Antibody Fv design against a PIN family toxin component from Rubrivirga

Target sequence: MSSPRCVVDTNVLISAGLFRDRGPRRLVEWVIRYGTLLASEETVKEFRSRFVGRDKFDRYLPKESREEFVVEVIEDSEVVAVTTRLALCRDPDDDRFAELALDGAADVVVTGNTRDFPADIRGIPVVTPAAFVERYVGR

Starting Fv: VH: EVQLVESGGGLVQPGGSLRLSCAASGFTFFQGSVHWVRQAPGKGLEWVGLIYSLVGLTIYDPKFQDRATISADNSKNTAYLQMNSLRAEDTAVYYCARRFRRGFAYWGQGTLVTVSS VL: DIQMTQSPSSLSASVGDRVTITCRASRDEGYYDNWYQQKPGKAPKVLIYYTDYLAEGVPSRFSGSGSGTDYTLTISSLQPEDFATYYCLQGYPRPATFGQGTKVEIK

Folding the sequences together gives this model.
């Protein structure tokens, strides 16, 4: 039984940080415990800048708590040196997740916005958080 | 293979300062955090703090915050712990450690700091 | 912030005995516990990640369990190489905190 290598987009990570008892949080904790969370310099910096560096989440969590969650997630991630460049996604800023998936030998990419991605990335499936939970966590 | 080697321990007088090094091999240093953990002779383990150099982040146990500084030099694949205003109770073996799956999977052998007059 | 109270502080046991060590967190804000073994003059060695995940190369006689504030390390049949000091760790939220340790000695 192999541990899946997972790319999880920034919005799913932010949702996991905001809502302790929701699906995204369960998914992220499952991946940290039983799989491998893949990251790159670009995805780590995006996660931190969007979740900690913006005031819009001040109403939900103190900045210190958001920083602590970011550190907790990235400390257990495998950071990949990404060299591949792709132009696959409708939003070019999301190409970094596809590039990470390819160079990190991901088994799956998890996003709430599957419309933005091709159906797969050279054989790597792109799934919603709900589909991930059904396939791996629900067992 | 991942290896961590601490250095810079020794005898220091009370009130003095000390800089410890943690040299890493077998992994790219910016790809994770490095933690400092200490153990006084005959006592338990005590977490000092961490550095995650990819984002320039340090976190300390509050009891060390005012006199400890953790830093890194990525070009040397090395992390540092600077301790100031040393006291007898700072006598300990100082370890660096690297995390995997929320546990410290890799430890150095430790470096002994003795604070005595 | 979170204190980990480990018990017992020491125990004496014979080869073949079942040994149980507990840790209690002062608050239920952590989602995991780790266990470490340490022999004199050596660095700690991880046994259990994340409450119940056995580290690579660790014998199956070691197991972890727990949730909320109560966590347990079990050695199902104590072996001569298991006489050591054991520590639990809570690593989230920070600061990370270790239990005081449990010394397992030969009876």
């Amino acid at each position: 039984m192999s541990s899946p290598r997972c790319v999880v987009d920034t919005n799913v990570l932010i949702s996991a940080g905001l809502f302790r008892d929701r699906g995204p949080r369960r998914l992220v904790e499952w991946v940290i415990r039983y799989g491998t969370l893949l990251a790159s310099e670009e995805t780590v910096k995006e996660f931190r800048s969007r979740f900690v560096g913006r005031d819009k989440f001040d109403r939900y969590l103190p900045k210190e708590s958001r920083e602590e969650f970011v550190v907790e997630v990235i400390e257990d991630s495998e950071v990949v040196a990404v060299t591949t460049r792709l132009a696959l996604c409708r939003d070019p800023d999301d190409d970094r997740f596809a590039e990470l998936a390819l160079d990190g030998a991901a088994d799956v990419v998890v996003t709430g916005n599957t419309r933005d991605f091709p159906a797969d990335i050279r054989g790597i499936p792109v799934v919603t958080p709900a589909a991930f939970v059904e396939r791996y966590v629900g067992r | 293979e991942v290896q961590l080697v601490e250095s810079g321990g020794g005898l220091v007088q009370p009130g003095g300062s000390l800089r410890l090094s943690c040299a890493a091999s077998g992994f790219t240093f910016f790809q994770g955090s490095v933690h400092w953990v200490r153990q006084a002779p005959g006592k338990g383990l005590e977490w000092v703090g961490l550095i995650y150099s990819l984002v320039g982040l340090t976190i300390y146990d509050p009891k060390f915050q005012d006199r400890a500084t953790i830093s890194a030099d990525n070009s040397k694949n090395t992390a540092y712990l600077q301790m100031n205003s040393l006291r007898a109770e700072d006598t300990a073996v100082y370890y660096c450690a690297r995390r995997f799956r929320r546990g410290f999977a890799y430890w150095g052998q430790g470096t002994l700091v003795t604070v005595s007059s | 912030d979170i204190q980990m109270t480990q018990s017992p502080s020491s125990l004496s046991a014979s080869v073949g005995d079942r040994v149980t060590i507990t840790c209690r967190a002062s608050r239920d804000e952590g989602y995991y516990d780790n266990w470490y073994q340490q022999k004199p003059g050596k660095a700690p060695k991880v046994l259990i990640y994340y409450t119940d995940y056995l580290a690579e190369g660790v014998p199956s006689r070691f197991s972890g369990s727990g949730s909320g504030t109560d966590y347990t390390l079990t050695i199902s049949s104590l072996q001569p190489e298991d006489f050591a000091t054991y520590y639990c760790l809570q690593g989230y939220p920070r600061p990370a905190t270790f239990g005081q340790g449990t010394k397992v000695e030969i009876k």

The target is a putative toxin from a toxin-antitoxin system. The site was largely helical, with an acidic stretch (E67, E68, E72, E75, D76), exposed nonpolar residues (V44, V71, I74, V79) and the basic R33 and R48. Binder residues are labelled heavy or light, and unlabelled residues are the target's. Numbering runs sequentially along each chain and follows no antibody scheme.

Nothing was measured: all structures and effects on binding are model predictions. Each variant was made from, and compared with, the best design so far, called the incumbent.

Variant 1. Heavy Q31->L + light Y50->L. The glutamine in CDR-H1 lay against V79 and hydrogen-bonded to its backbone, while the tyrosine in CDR-L2 rested on R33. Predicted affinity fell, and the starting design stayed. Both leucines kept the packing, and light L50 added a backbone hydrogen bond to R33. The bond to V79 was gone, as were the salt bridges from heavy R99 to E72 and D76. The contacts did not show which swap was responsible.

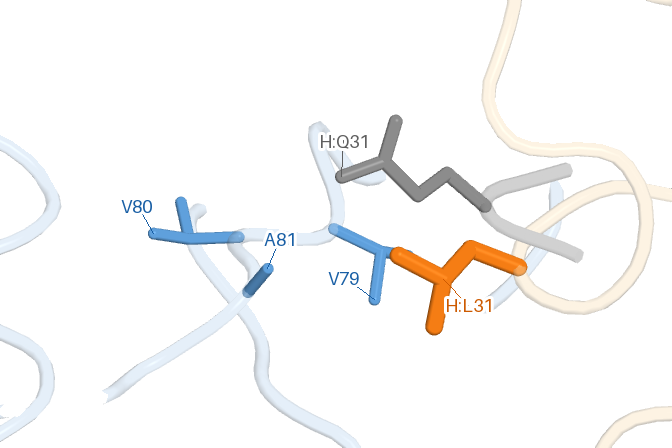
Heavy Q31->L beside target V79, V80 and A81, with the old side chain gray, the new one orange and target residues blue. Each close-up shows one of several predicted models, with close polar atoms joined by dashes; a bond that most other predictions lack is treated as absent in the text.

Variant 2. Heavy L50->T. This CDR-H2 leucine only grazed E75. The swap was computed to be unfavorable and was dropped. Threonine made no lasting contact, and E75 lost its hydrogen bond with heavy H35 and its salt bridge with light R94. The leucine's bulk probably helped position the side chains around E75.

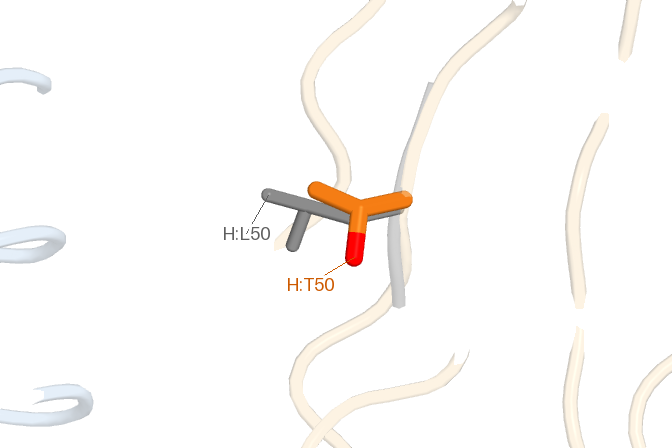
Heavy L50->T, with the old binder laid onto the new pose and no target residue near enough to draw.

Variant 3. Heavy R99->I + light P93->G. The CDR-H3 arginine formed salt bridges with E72, E75 and D76, and the CDR-L3 proline brushed E68. The pair was predicted to weaken binding and was not kept. Isoleucine still lay against E75 but could not pair with a carboxylate. Next to the glycine, light Y92 lost E68 and light R94 lost its bridge to E72. Lost charge, a looser loop or both could have been the cause.

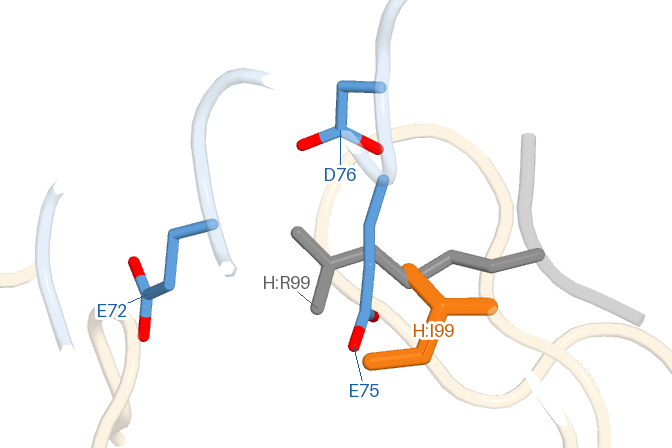
Heavy R99->I with target E72, E75 and D76.

Variant 4. Heavy V55->E. The CDR-H2 valine sat against R48 and hydrogen-bonded to it through its own backbone. Predicted affinity was essentially unchanged, so the incumbent stood. Glutamate formed a salt bridge with R48 and touched V44, but the backbone bond disappeared. The new ion pair may have only repaid that loss and the cost of partly burying a charge.

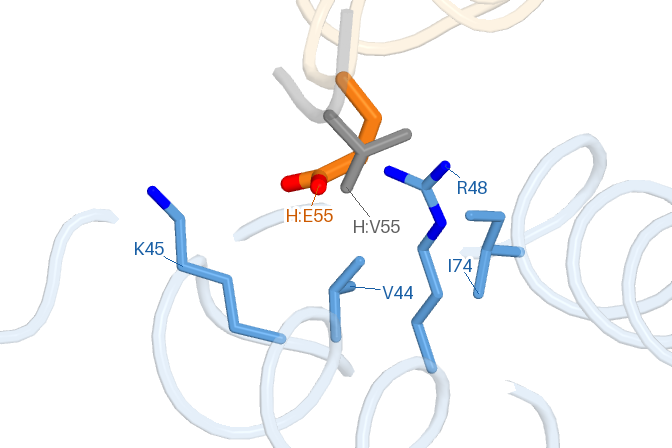
Heavy V55->E with target V44, K45, R48 and I74.

Variant 5. Heavy V55->L. This replaced the same valine, whose only partner was R48. The swap was predicted to improve binding, and the variant became the incumbent. Leucine retained the backbone bond and R48 packing while extending to V44, K45 and I74. A longer nonpolar side chain apparently suited this patch of aliphatic residues and lysine and arginine stems better than a charge did.

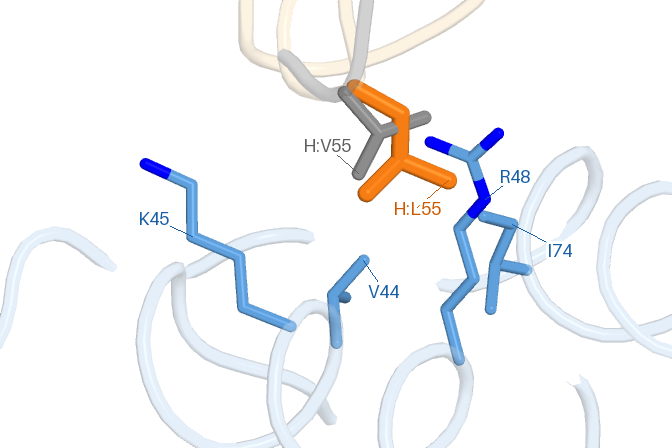
Heavy V55->L with target V44, K45, R48 and I74.

Variant 6. Heavy G32->Y + heavy Y52->N + heavy L54->F + light Y53->S. Heavy G32 in CDR-H1 had no stable contact. In CDR-H2, heavy Y52 lay on I74 and E75, and heavy L54 on E41 and V44, while light Y53 in CDR-L2 skimmed R33. Predicted affinity rose, and all four swaps were carried forward. Heavy F54 spanned E41, V44, I74 and V79, and light S53 hydrogen-bonded to R33. Heavy Y32 just reached E75, and heavy N52 made no steady contact. Fuller cover of the nonpolar patch was a plausible reason, but no swap was tested alone.

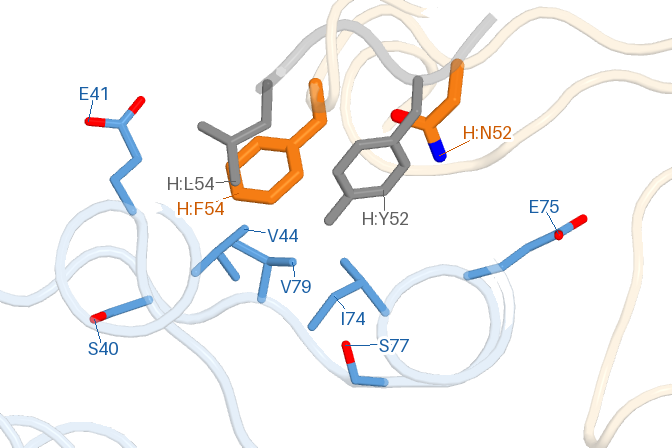
Heavy L54->F and heavy Y52->N with target S40, E41, V44, I74, E75, S77 and V79.

Variant 7. Heavy F54->L + heavy L57->R + heavy R102->E + light R94->V. Heavy F54 covered the patch around V44 and I74, and heavy L57 in CDR-H2 touched E67. Heavy R102 in CDR-H3 lay on I32 and E72 and paired with D76, while light R94 in CDR-L3 contacted E68 and paired with E72 and E75. The set was predicted to impair binding severely and was discarded. Heavy R57 gained a salt bridge to E67, but heavy L54 scarcely reached I74, heavy E102 lost contact and light V94 kept only a backbone bond to E68. Removing two arginines from an acidic face and adding a carboxylate probably cost much, as may the lost ring.

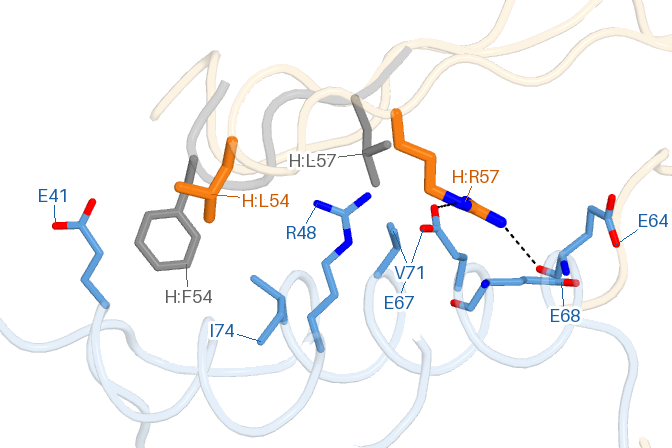
Heavy F54->L and heavy L57->R with target E41, R48, E64, E67, E68, V71 and I74.

Variant 8. Light Y92->R. This CDR-L3 tyrosine lay across E68 and E72. Predicted affinity fell sharply, leaving the incumbent in place. Arginine formed no salt bridge and hardly met E68, and E72 lost its links to heavy R99 and light Y32. The tyrosine's particular fit seemed to steady this region in a way that complementary charge could not replace.

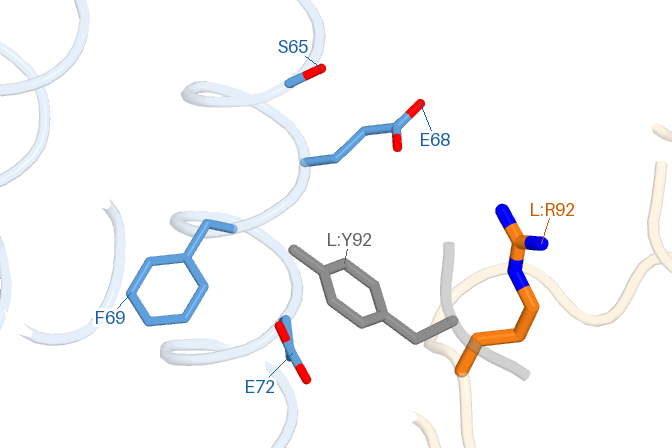
Light Y92->R with target S65, E68, F69 and E72.

Variant 9. Heavy F54->Y + light Y92->W. The phenylalanine touched E41, V44, I74 and V79, and the tyrosine touched E68 and E72. Although both positions stayed aromatic, the pair was computed to be highly unfavorable and was dropped. Heavy Y54 held only V44 and I74, and light W92 left E68 to lie on R25, F69 and E72. The heavy H35 bond to E75 also broke. Either larger side chain may have fitted poorly.

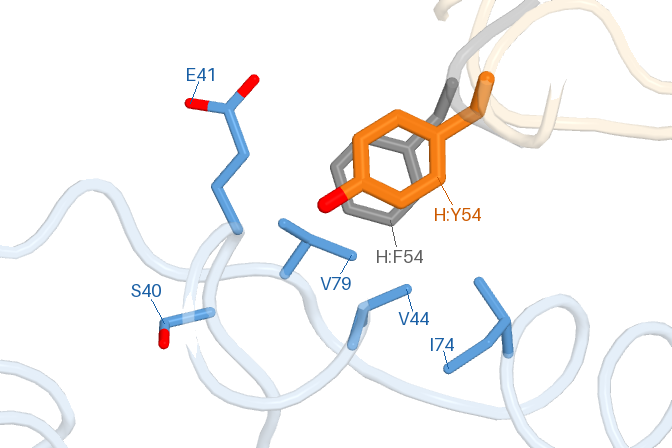
Heavy F54->Y with target S40, E41, V44, I74 and V79.

Variant 10. Heavy Q31->R. In the incumbent, the glutamine rested on V79 and hydrogen-bonded to the S77 backbone. The swap was predicted to be harmless but no help, and was not adopted. Arginine kept the V79 contact without the hydrogen bond, suggesting that this bond contributed little.

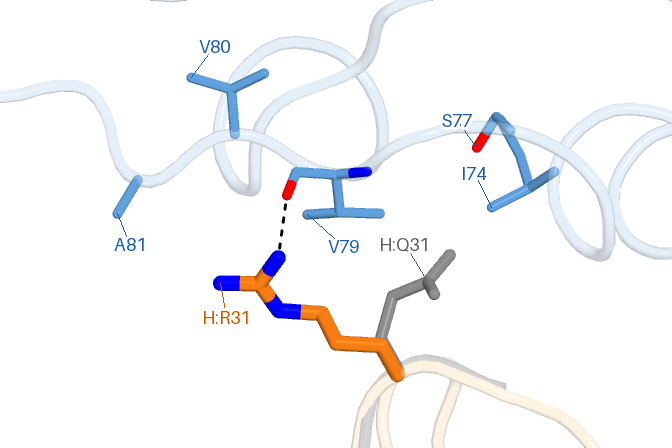
Heavy Q31->R with target I74, S77, V79, V80 and A81.

Variant 11. Heavy Q31->V + light Y92->N. The glutamine contacted S77 and V79, and the tyrosine E68 and E72. Together the swaps were predicted to weaken binding greatly, and neither was kept. Heavy V31 touched V79 and light N92 hydrogen-bonded to E72, but the pose shifted. Heavy H35 lost E75, and heavy F54 lost E41 and V79. Given variants 8 and 10, removing the tyrosine was the likelier cause.

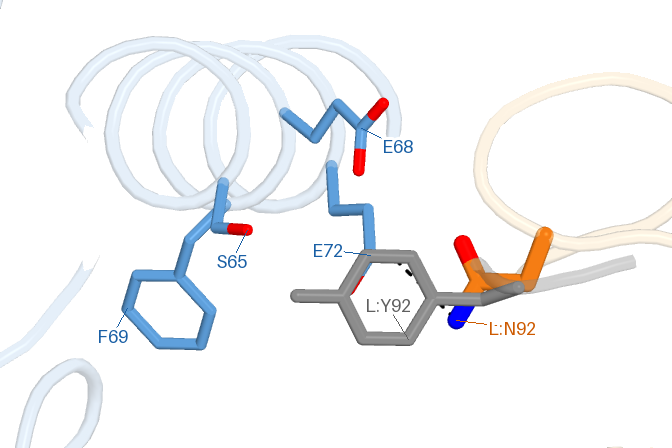
Light Y92->N with target S65, E68, F69 and E72.

Variant 12. Light Y32->H. This CDR-L1 tyrosine hydrogen-bonded to E72. The change was computed to be about neutral, and the incumbent remained. Histidine lay against E29 and bonded to it instead, apparently an even trade of one glutamate for another.

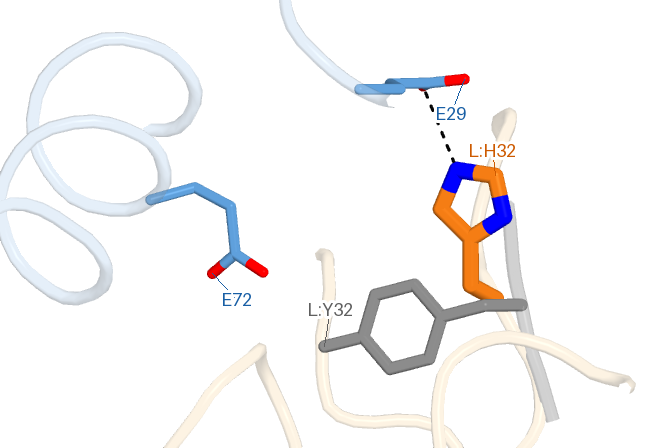
Light Y32->H with target E29 and E72.

Variant 13. Heavy L57->R + heavy I59->L. These CDR-H2 residues touched E67 and V71, respectively. Predicted affinity fell steeply, and the pair was discarded. Heavy R57 lay on V71 without pairing with E67, and heavy L59 lost contact. Heavy H35 also lost E75, and heavy F54 lost E41 and V79. The swaps may have disturbed how the whole loop sat, though their shares could not be separated.

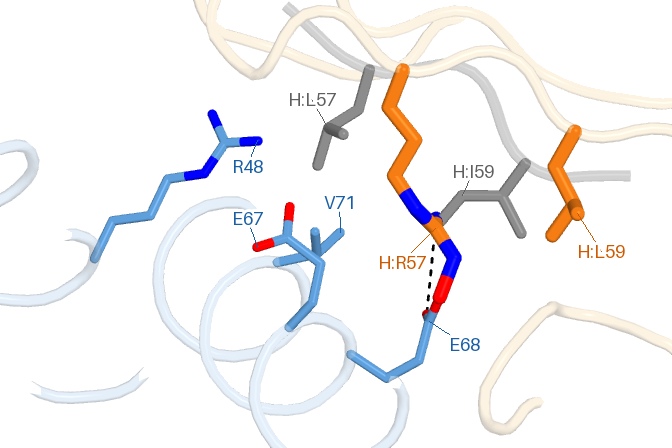
Heavy L57->R and heavy I59->L with target R48, E67, E68 and V71.

Variant 14. Heavy L57->D + heavy I59->E + heavy R101->M + heavy R102->Y. The first two touched E67 and V71. In CDR-H3, heavy R101 lay on R33 and Y34 and bonded to the backbone of R33 and G35, while heavy R102 contacted I32, E72 and D76. The combination was predicted to be very harmful and was not retained. Heavy D57 paired with R48 but sat near the like-charged E67, and heavy E59 made no stable contact. Heavy M101 and heavy Y102 found packing and backbone bonds, yet the D76 salt bridge was gone. The pose moved, and heavy S33, H35 and R99 each lost a contact with E75. So large a shift toward negative charge probably suited the acidic helix badly.

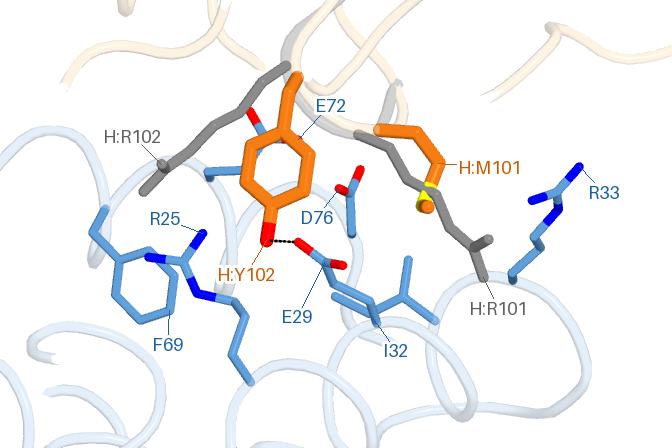
Heavy R101->M and heavy R102->Y, with the old binder laid onto the new pose, beside target R25, E29, I32, R33, F69, E72 and D76.

Variant 15. Heavy Q31->W + heavy R101->K. The glutamine contacted S77 and V79, and the arginine contacted R33, Y34 and G35. The pair was predicted to strengthen binding and became the incumbent. Tryptophan lay against A39, S40, E41, V44, I74 and V79, hydrogen-bonding to S77 and the I74 backbone. Lysine kept the bond to the R33 backbone and bonded to D76 through its own backbone. The gain came even though heavy R99 lost its bridges to E72 and D76. The indole probably filled space that leucine, arginine and valine had not, but it was not tested apart from the lysine.

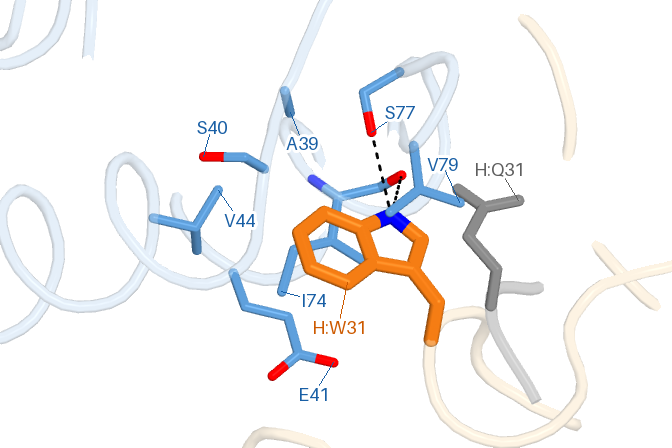
Heavy Q31->W with target A39, S40, E41, V44, I74, S77 and V79.

Variant 15 was the best design overall, combining the swaps of variants 5, 6 and 15. Its interface was modelled with confidence, and its predicted affinity was far above that of the start.

Final Fv: VH: EVQLVESGGGLVQPGGSLRLSCAASGFTFFWYSVHWVRQAPGKGLEWVGLINSFLGLTIYDPKFQDRATISADNSKNTAYLQMNSLRAEDTAVYYCARRFKRGFAYWGQGTLVTVSS VL: DIQMTQSPSSLSASVGDRVTITCRASRDEGYYDNWYQQKPGKAPKVLIYYTDSLAEGVPSRFSGSGSGTDYTLTISSLQPEDFATYYCLQGYPRPATFGQGTKVEIK

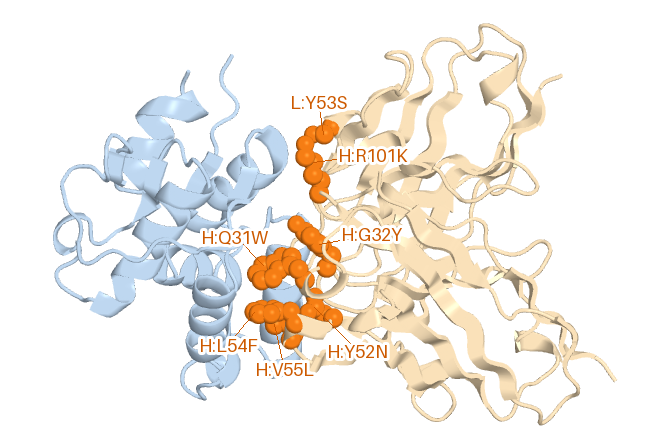
The whole final complex, with the target pale blue, the binder pale orange and side chains that differ from the start shown as orange spheres.

The predictions favored large hydrophobic side chains over the patch around V44, I74 and V79: tryptophan at heavy 31, phenylalanine at heavy 54 and leucine at heavy 55. Only the leucine's benefit was shown in isolation. On the acidic helix, they favored keeping arginine at heavy 99, heavy 102 and light 94, tyrosine at light 92, and heavy S33 and H35 as hydrogen-bond partners for E75. Every variant that lost the heavy H35 bond had lower predicted affinity. At the other edge, R33 was held by light Y50, D52 and S53 and by heavy K101.

The predictions argued against replacing light Y92, shrinking heavy L50, or turning CDR-H3 arginines neutral or acidic. Every combination that altered heavy L57 also fared poorly. Adding a charge opposite a target charge was never enough by itself, and the computed gains came with broader packing while the contacts around E75 largely held.